Q: The target is the gene transfer agent (GTA) like protein from Nitrobacteraceae.

Target sequence: MTDECARTVTWDETTHNLSLNRPWVRNVLSYRGIPGENGSSLTSVMNRFETGTYSIEDVERVLELGLIGAGMPERDADALLNQYVRTKPLADNAGIAAGLVVALFLGANKETA

Starting binder sequence: SKEKIRQARIKQYEQTRQMVIDLMEELKAETKEMLDAGDPPEEVYAMAASMQKFLDRMEANVERDLAEARAE

Computed backbone of the complex, before any changes:
Amino acid sequence: MTDECARTVTWDETTHNLSLNRPWVRNVLSYRGIPGENGSSLTSVMNRFETGTYSIEDVERVLELGLIGAGMPERDADALLNQYVRTKPLADNAGIAAGLVVALFLGANKETA
Amino acid sequence: SKEKIRQARIKQYEQTRQMVIDLMEELKAETKEMLDAGDPPEEVYAMAASMQKFLDRMEANVERDLAEARAE
């Protein structure tokens, strides 16, 4: 367990790594966030997932950052989003996205090896 | 096909449920670590309660989604 924030998603029998625990990802989430209801901060994003008021942008951006944060090239991440996220009901992937945000929050102060 | 799509959704929700269970265990571990480190207990328990409420909501949502998908 070298990255406590690491999670996985399986689409069509293929498992992909997800992690928001990279310095540049944390900077994006801290400074720009994800625009939406009641703000763009990480706390606002978490609240939108908790209350069910999240948008397409919340789910897609979190998963995109998670894939790239785990090492996937941007083009490949975008292709996976087009294939498995943008073409499906938003709720199908919302739980994984929310969990990734929670994992980051819980593991933010832990040293990774 | 509709059945292939339905089965894929069920599998994905089952993965989400397992992730929620894992996060609940991580919350327990984080709570203990903070208390062991000497963090103020009042603050630790407030954080833990807030996060547990969030995780309970996630669990309820995924259980509902699973039940709906299985009933289709």
């Amino acid at each position: 367990m070298t990255d406590e924030c690491a999670r996985t998603v399986t689409w069509d029998e293929t498992t992909h790594n997800l992690s928001l625990n990279r310095p540049w990802v944390r900077n994006v989430l801290s400074y720009r966030g994800i625009p939406g209801e009641n703000g763009s901060s990480l706390t606002s994003v978490m609240n939108r997932f908790e209350t069910g008021t999240y948008s397409i942008e919340d789910v897609e951006r979190v998963l995109e950052l998670g894939l790239i944060g785990a090492g996937m090239p941007e083009r490949d991440a975008d292709a996976l989003l087009n294939q498995y996220v943008r073409t499906k009901p938003l709720a199908d992937n919302a739980g994984i996205a929310a969990g990734l945000v929670v994992a980051l929050f819980l593991g933010a102060n832990k040293e990774t090896a | 096909s509709k059945e292939k799509i339905r089965q894929a959704r069920i599998k994905q929700y089952e993965q989400t449920r397992q992730m929620v269970i894992d996060l609940m265990e991580e919350l327990k571990a984080e709570t203990k670590e903070m208390l062991d480190a000497g963090d103020p207990p009042e603050e630790v328990y407030a954080m833990a309660a807030s996060m547990q409420k969030f995780l309970d909501r996630m669990e309820a949502n995924v259980e509902r989604d699973l039940a709906e998908a299985r009933a289709e």

All structures and binding effects discussed here are predicted by computation, not measured.

Does the binder variant E30D/K53G retain less predicted affinity for the target than the starting sequence?

A: Yes, it is predicted to retain less. On binder helix 1, the shorter D30 keeps the salt bridge E30 makes with target K110. On helix 2, glycine removes K53's faint contact with target E50. Glycine may also destabilize the helix, but the effects of the two edits cannot be separated. The start remains the parent sequence, on which further edits are made.

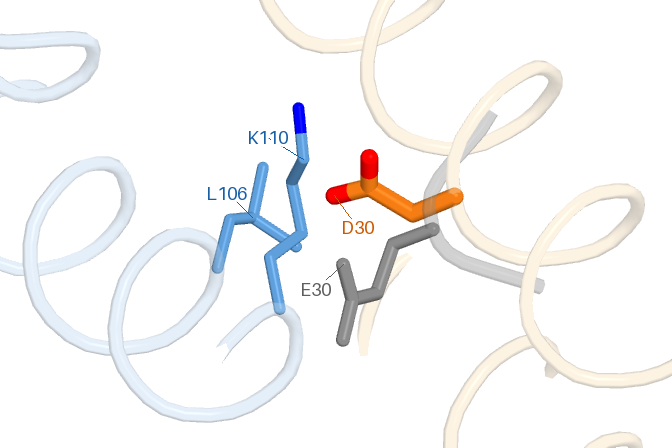
Binder edit E30D near target L106 and K110, with the old side chain in gray, the new one in orange and target residues in blue. The close-ups each come from a single predicted structure, whose polar contacts are dashed; the discussion ignores those that don't recur across predictions.

Q: What's the predicted binding outcome of R9P?

A: A reduction. Binder R9, in helix 1, forms a salt bridge with target D92, whereas proline makes no lasting contact. Binder Y13 also loses its hydrogen bond to D92, and binder Q15 trades its hydrogen bond to target T10 for packing. The lost polar contacts and proline's tendency to distort helices are both plausible causes.

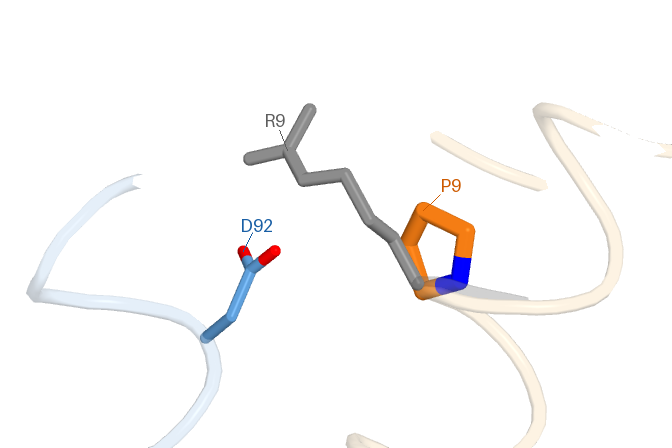
Binder edit R9P beside target D92.

Q: Does the Q12H variant retain, exceed, or fall short of the parent sequence's binding?

A: It is predicted to fall far short. Binder Q12, in helix 1, hydrogen-bonds to target N93 and the backbone of target D92. With histidine there, the binder cannot be placed reliably on the target. A rigid ring may fit poorly where the flexible glutamine lies.

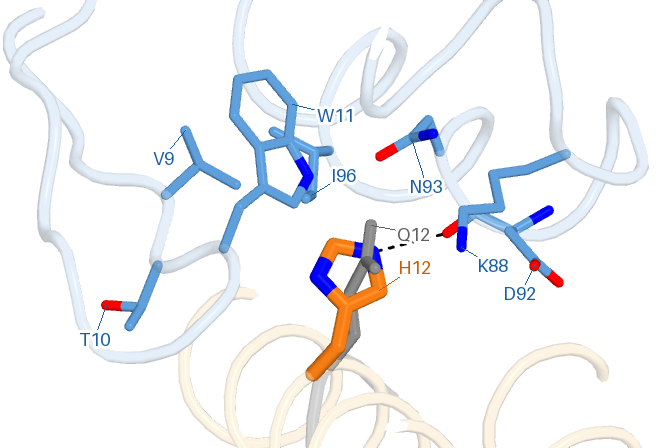
Binder edit Q12H among target V9, W11, D92, N93 and I96.

Q: Does L23S/F54H disrupt the binder's association with the target?

A: Yes, the modelled association is severely disrupted. Binder L23, in helix 1, rests against target G99, V102 and A103, while binder F54, in helix 2, covers target M46, F49, E50 and V102. The variant has no dependable bound arrangement. Both edits bring polar groups to a largely nonpolar surface, so either could be responsible.

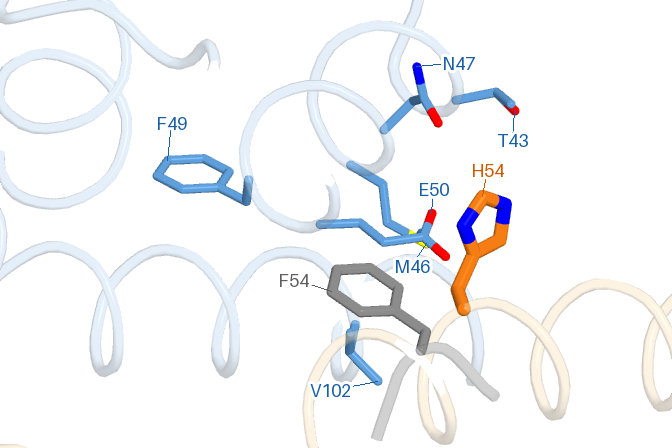
Binder edit F54H with target M46, F49, E50 and V102.

Q: How would you rate E30T/M51V: helps, hurts, or neutral?

A: Neutral, by prediction. Binder T30 still touches target K110, though without the salt bridge. In helix 2, binder M51 contacts target M46, V102 and F105, and the smaller valine meets F105 and L106 instead. Either both edits are tolerated or their effects cancel. The parent sequence stays as it is.

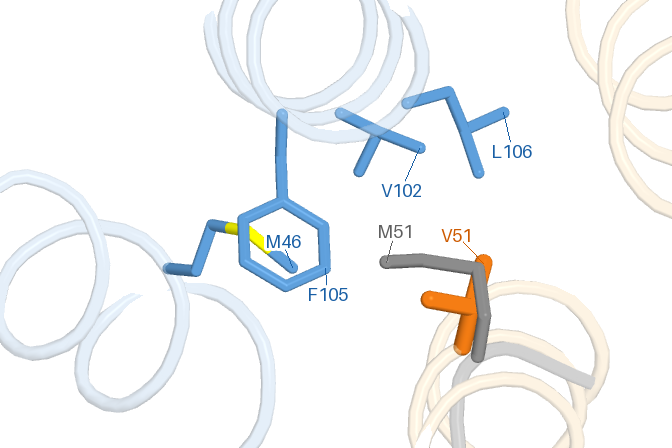
Binder edit M51V with target M46, V102, F105 and L106.

Q: What would you expect M19I to do to the strength of binding, if anything?

A: Probably weaken it greatly. Binder M19, in the middle of helix 1, lies against target R7, I96 and G99, and with isoleucine the binder's position becomes uncertain. Being hydrophobic is apparently not enough. Methionine's long, flexible chain may reach along the target helix in a way that a residue branched near the backbone cannot.

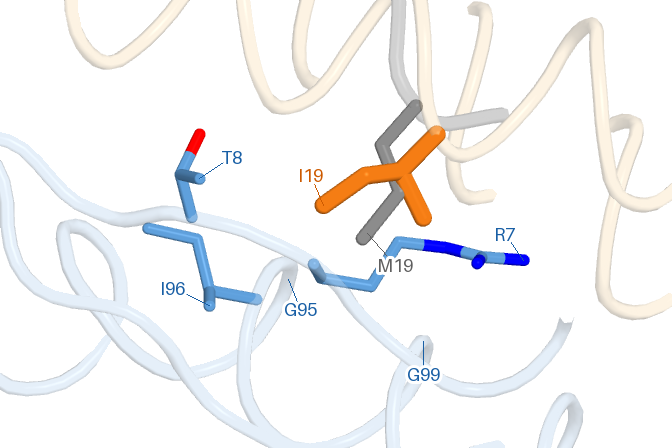
Binder edit M19I near target R7, G95, I96 and G99.

Q: Does the R9Q/Q15R variant retain less affinity than the parent sequence?

A: Yes, its predicted affinity is far lower. These helix 1 edits replace binder R9, which pairs with target D92, and binder Q15, which hydrogen-bonds to target T10. No trustworthy complex emerges, so the new contacts are unknown. The lost charge pair or the bulk of the new arginine could each contribute.

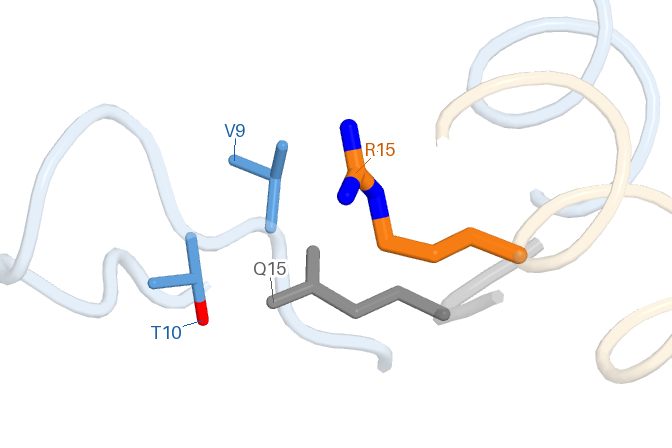
Binder edit Q15R beside target V9 and T10.

Q: What's the binding outcome of K11Y/M51F?

A: A large predicted reduction. Tyrosine cannot reproduce the salt bridge from binder K11, in helix 1, to target E13. Phenylalanine puts a stiff ring where binder M51 fits among target M46, V102 and F105. Crowding is possible, but the modelled complex is too uncertain to show it or to single out either edit.

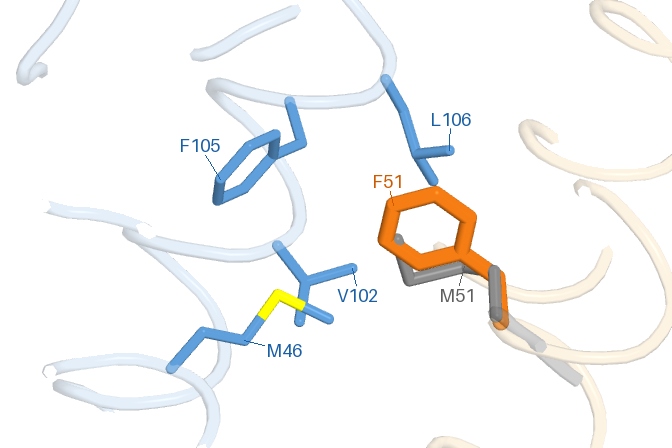
Binder edit M51F among target M46, V102, F105 and L106.

Q: Does Q12D/K53Y retain, exceed, or fall short of the parent sequence's binding?

A: It falls far short in the predictions, which give it no clear placement. Aspartate lacks the amide that binder Q12 uses to hydrogen-bond with target D92 and N93, and its negative charge may repel D92. Binder K53 only grazes target E50, which makes position 12 the likelier cause, though the tyrosine may contribute.

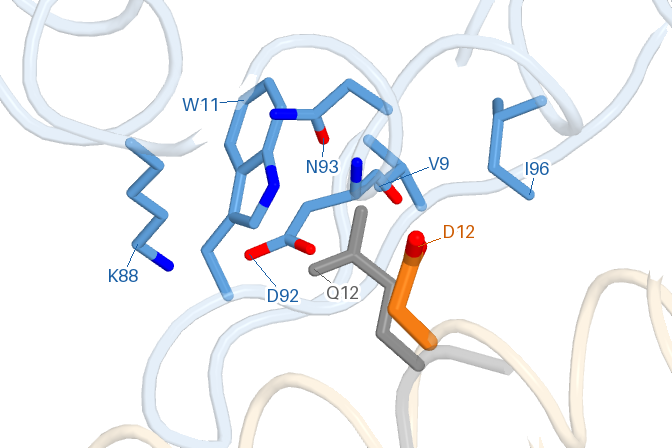
Binder edit Q12D, overlaid on the parent sequence's pose, near target K88, D92, N93 and I96.

Q: Does R9H/Q12L disrupt association with the target?

A: No, predicted association is strongly promoted. Binder H9 hydrogen-bonds to target D92 in place of arginine's salt bridge, and binder L12 leans against D92, giving up glutamine's hydrogen bonds. Elsewhere, binder Q15 shifts from hydrogen bonding to packing at target T10, and binder E30 settles against target K110. Leucine may suit the nonpolar surroundings offered by target V9, W11 and I96, but the gain belongs to the pair. R9H/Q12L is carried forward as the parent sequence.

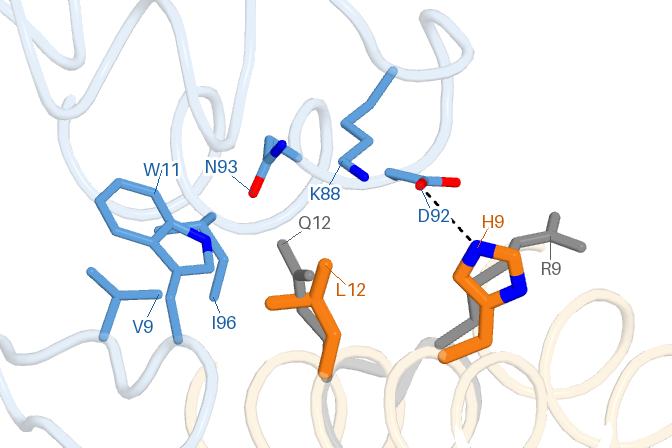
Binder edits R9H/Q12L with target V9, W11, D92, N93 and I96.

Q: Rate M19Q: helps, hurts, or neutral?

A: It hurts predicted binding badly, leaving no well-defined complex. Glutamine is unbranched and about as long as methionine, but it brings a polar amide to the spot where binder M19 meets target R7, I96 and G99. Together with M19I, this suggests that the position needs both methionine's shape and its nonpolar character.

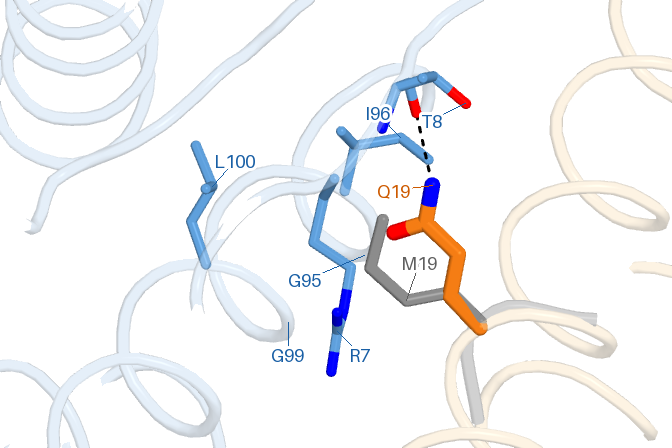
Binder edit M19Q near target R7, I96, G99 and L100.

Q: What would you expect L12F/R57I to do to binding strength?

A: Probably weaken it sharply. In the parent sequence, binder L12 sits against target D92, and binder R57, in helix 2, hydrogen-bonds to the backbone of target E50. Isoleucine's side chain cannot make that bond, and phenylalanine needs more room than leucine. How the variant docks is unresolved, as is each edit's share of the loss.

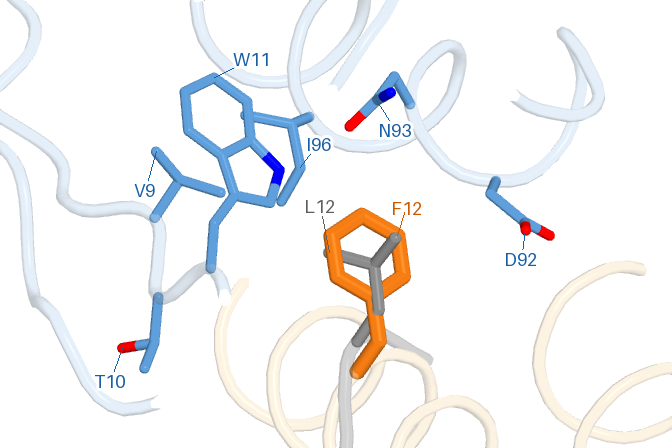
Binder edit L12F among target V9, W11, D92, N93 and I96.

Q: Does the E30L/R57V variant retain less affinity than the parent sequence?

A: No, it is predicted to hold more. Where binder E30 lies against target K110, leucine reaches L106 and N109 as well. Binder V57 gives up arginine's hydrogen bond to the backbone of target E50 and nestles against that residue instead. Broader packing plausibly outweighs the lost polar contact, though neither edit is seen alone. Both join the parent sequence.

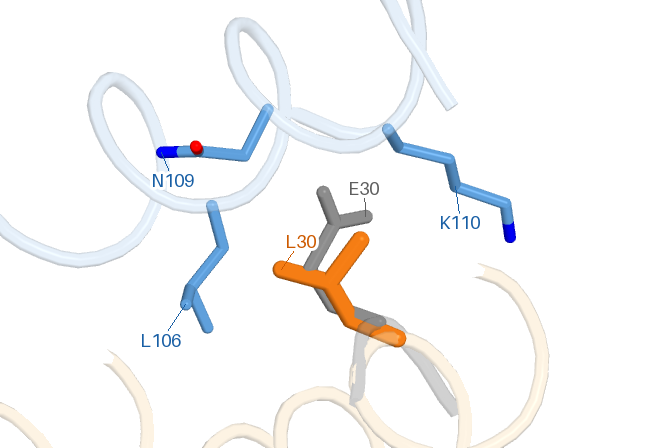
Binder edit E30L with target L106, N109 and K110.

Q: What's the binding outcome of L12Y/L27M?

A: A steep reduction in predicted binding. Binder L12 contacts target D92, while binder L27, further along helix 1, only brushes target L106. The variant's own contacts cannot be read with confidence. Another ring at position 12 is a reasonable suspect, given Q12H, but an effect of the methionine is not excluded.

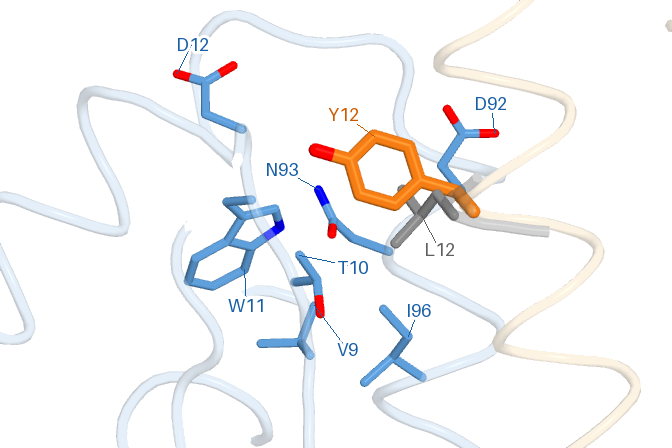
Binder edit L12Y near target V9, W11, D92, N93 and I96.

Q: Does L12M retain, exceed, or fall short of the parent sequence's binding?

A: It is expected to retain it. Binder M12 rests against target W11 rather than D92, and binder H9 picks up a contact with target P89. A flexible nonpolar chain seems to serve about as well as leucine here. With no clear gain, the parent sequence keeps L12.

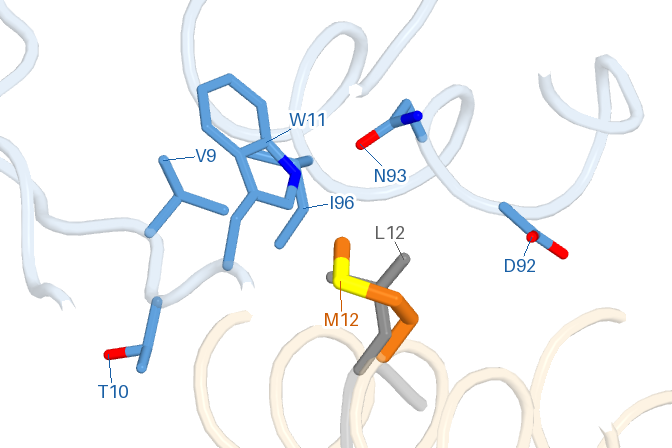
Binder edit L12M with target W11, D92, N93 and I96.

Q: Does L23V/F54Y disrupt the binder's association with the target?

A: Yes, computed association is heavily disrupted, with no convincing binding mode. Valine may be too short to fill binder L23's place against target G99, V102 and A103. Tyrosine adds a hydroxyl where binder F54 meets target M46, F49, E50 and V102, and it may lack room or a partner there. Either edit could account for the loss.

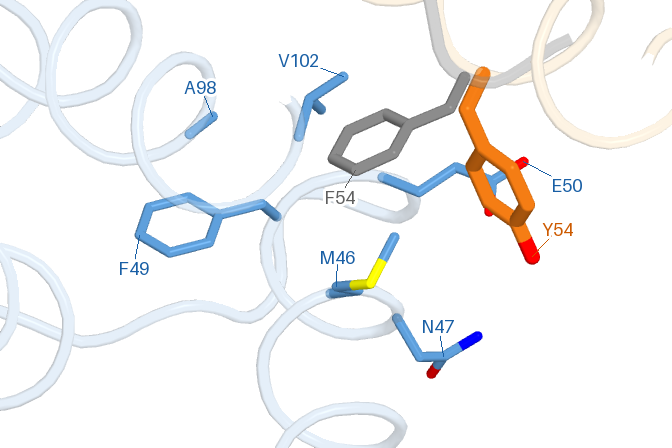
Binder edit F54Y, overlaid on the parent sequence's pose, near target M46, F49, E50 and V102.

Q: Would you rate E33D as helpful, harmful, or neutral?

A: Neutral for predicted binding. Binder E33, late in helix 1, forms a salt bridge with target K110, and the shorter aspartate has no persistent contact. The bridge appears to contribute little, as is common for charge pairs exposed to water. The edit is not kept.

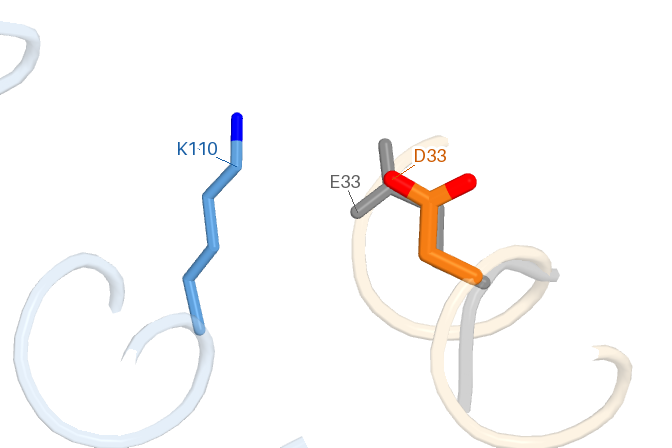
Binder edit E33D beside target K110.

Q: What would you expect L12F alone to do to binding strength, if anything?

A: Probably weaken it a great deal. Binder F12 exchanges leucine's contact with target D92 for contacts with target V9, W11, N93 and I96, and binder Q15 also reaches V9. However, binder H9 loses its hydrogen bond to D92. The ring may nudge this end of the helix out of position, though the contacts do not fully explain so large a drop. Touching more of the target need not mean fitting it better.

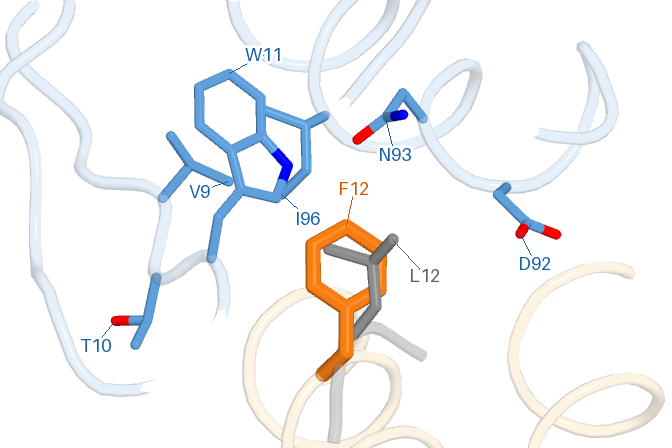
Binder edit L12F with target V9, T10, W11, D92, N93 and I96.

Q: Does the F54L variant retain less affinity than the parent sequence?

A: No, its modelled affinity is higher. Binder L54 meets the same target residues as phenylalanine, namely M46, F49, E50 and V102, and neighboring binder K53 now presses against target E50. The smaller side chain may let helix 2 sit more snugly while keeping the patch nonpolar. F54L enters the parent sequence.

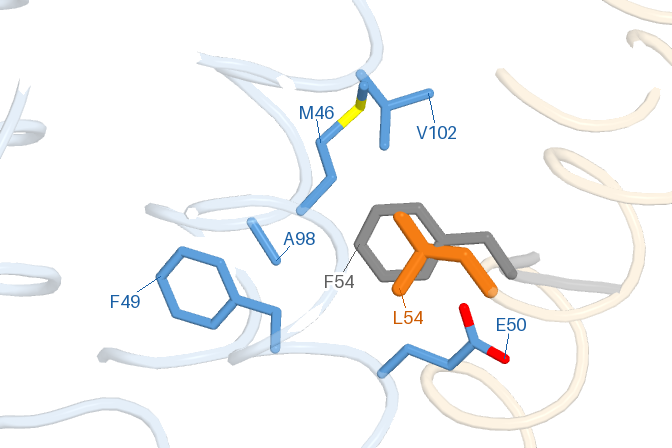
Binder edit F54L among target M46, F49, E50, A98 and V102.

Q: Which sequence comes out best overall?

A: The one carrying R9H/Q12L/E30L/F54L/R57V. It is predicted to bind far better than the start, and its interface is modelled with confidence.

Final binder sequence: SKEKIRQAHIKLYEQTRQMVIDLMEELKALTKEMLDAGDPPEEVYAMAASMQKLLDVMEANVERDLAEARAE

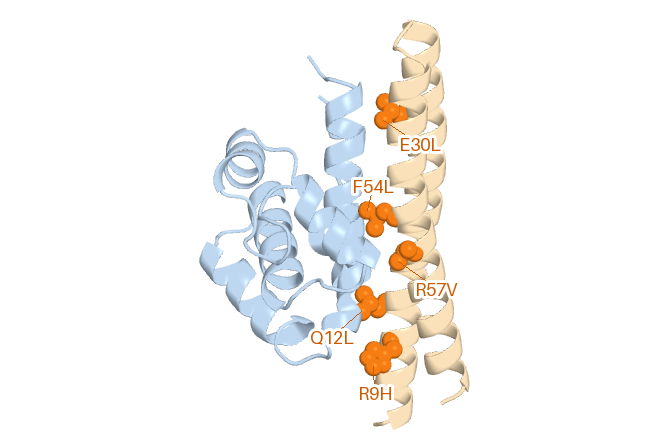
The whole final complex, with the target in pale blue, the binder in pale orange and side chains that differ from the start as orange spheres.

Q: What does this target want from a binder?

A: The predictions favor two helices presenting a mostly nonpolar face to the target's helical stretch from D92 to K110 and its patch around M46, F49 and E50. At the center, they favor binder M19 against target R7, I96 and G99, where neither isoleucine nor glutamine substitutes. They also favor binder L23 over target G99, V102 and A103, although its replacements appear only in paired edits. On binder helix 2, leucine is preferred to phenylalanine at 54, supported by M47 and M51 against target F105 and by binder M58 against target A98.

Near target D92, the favored binder has leucine or methionine at 12, with H9 and Y13 supplying hydrogen bonds. Binder L30 and V57, taken together, are preferred to the charged residues they replace, and salt bridges to target K110 look dispensable.

The predictions argue most clearly against ring-bearing side chains at binder position 12, proline at 9, and beta-branched or polar residues at 19. With less certainty, because the edits come in pairs, they also discourage aspartate at 12, smaller residues at 23, phenylalanine at 51, glycine at 53 and polar rings at 54.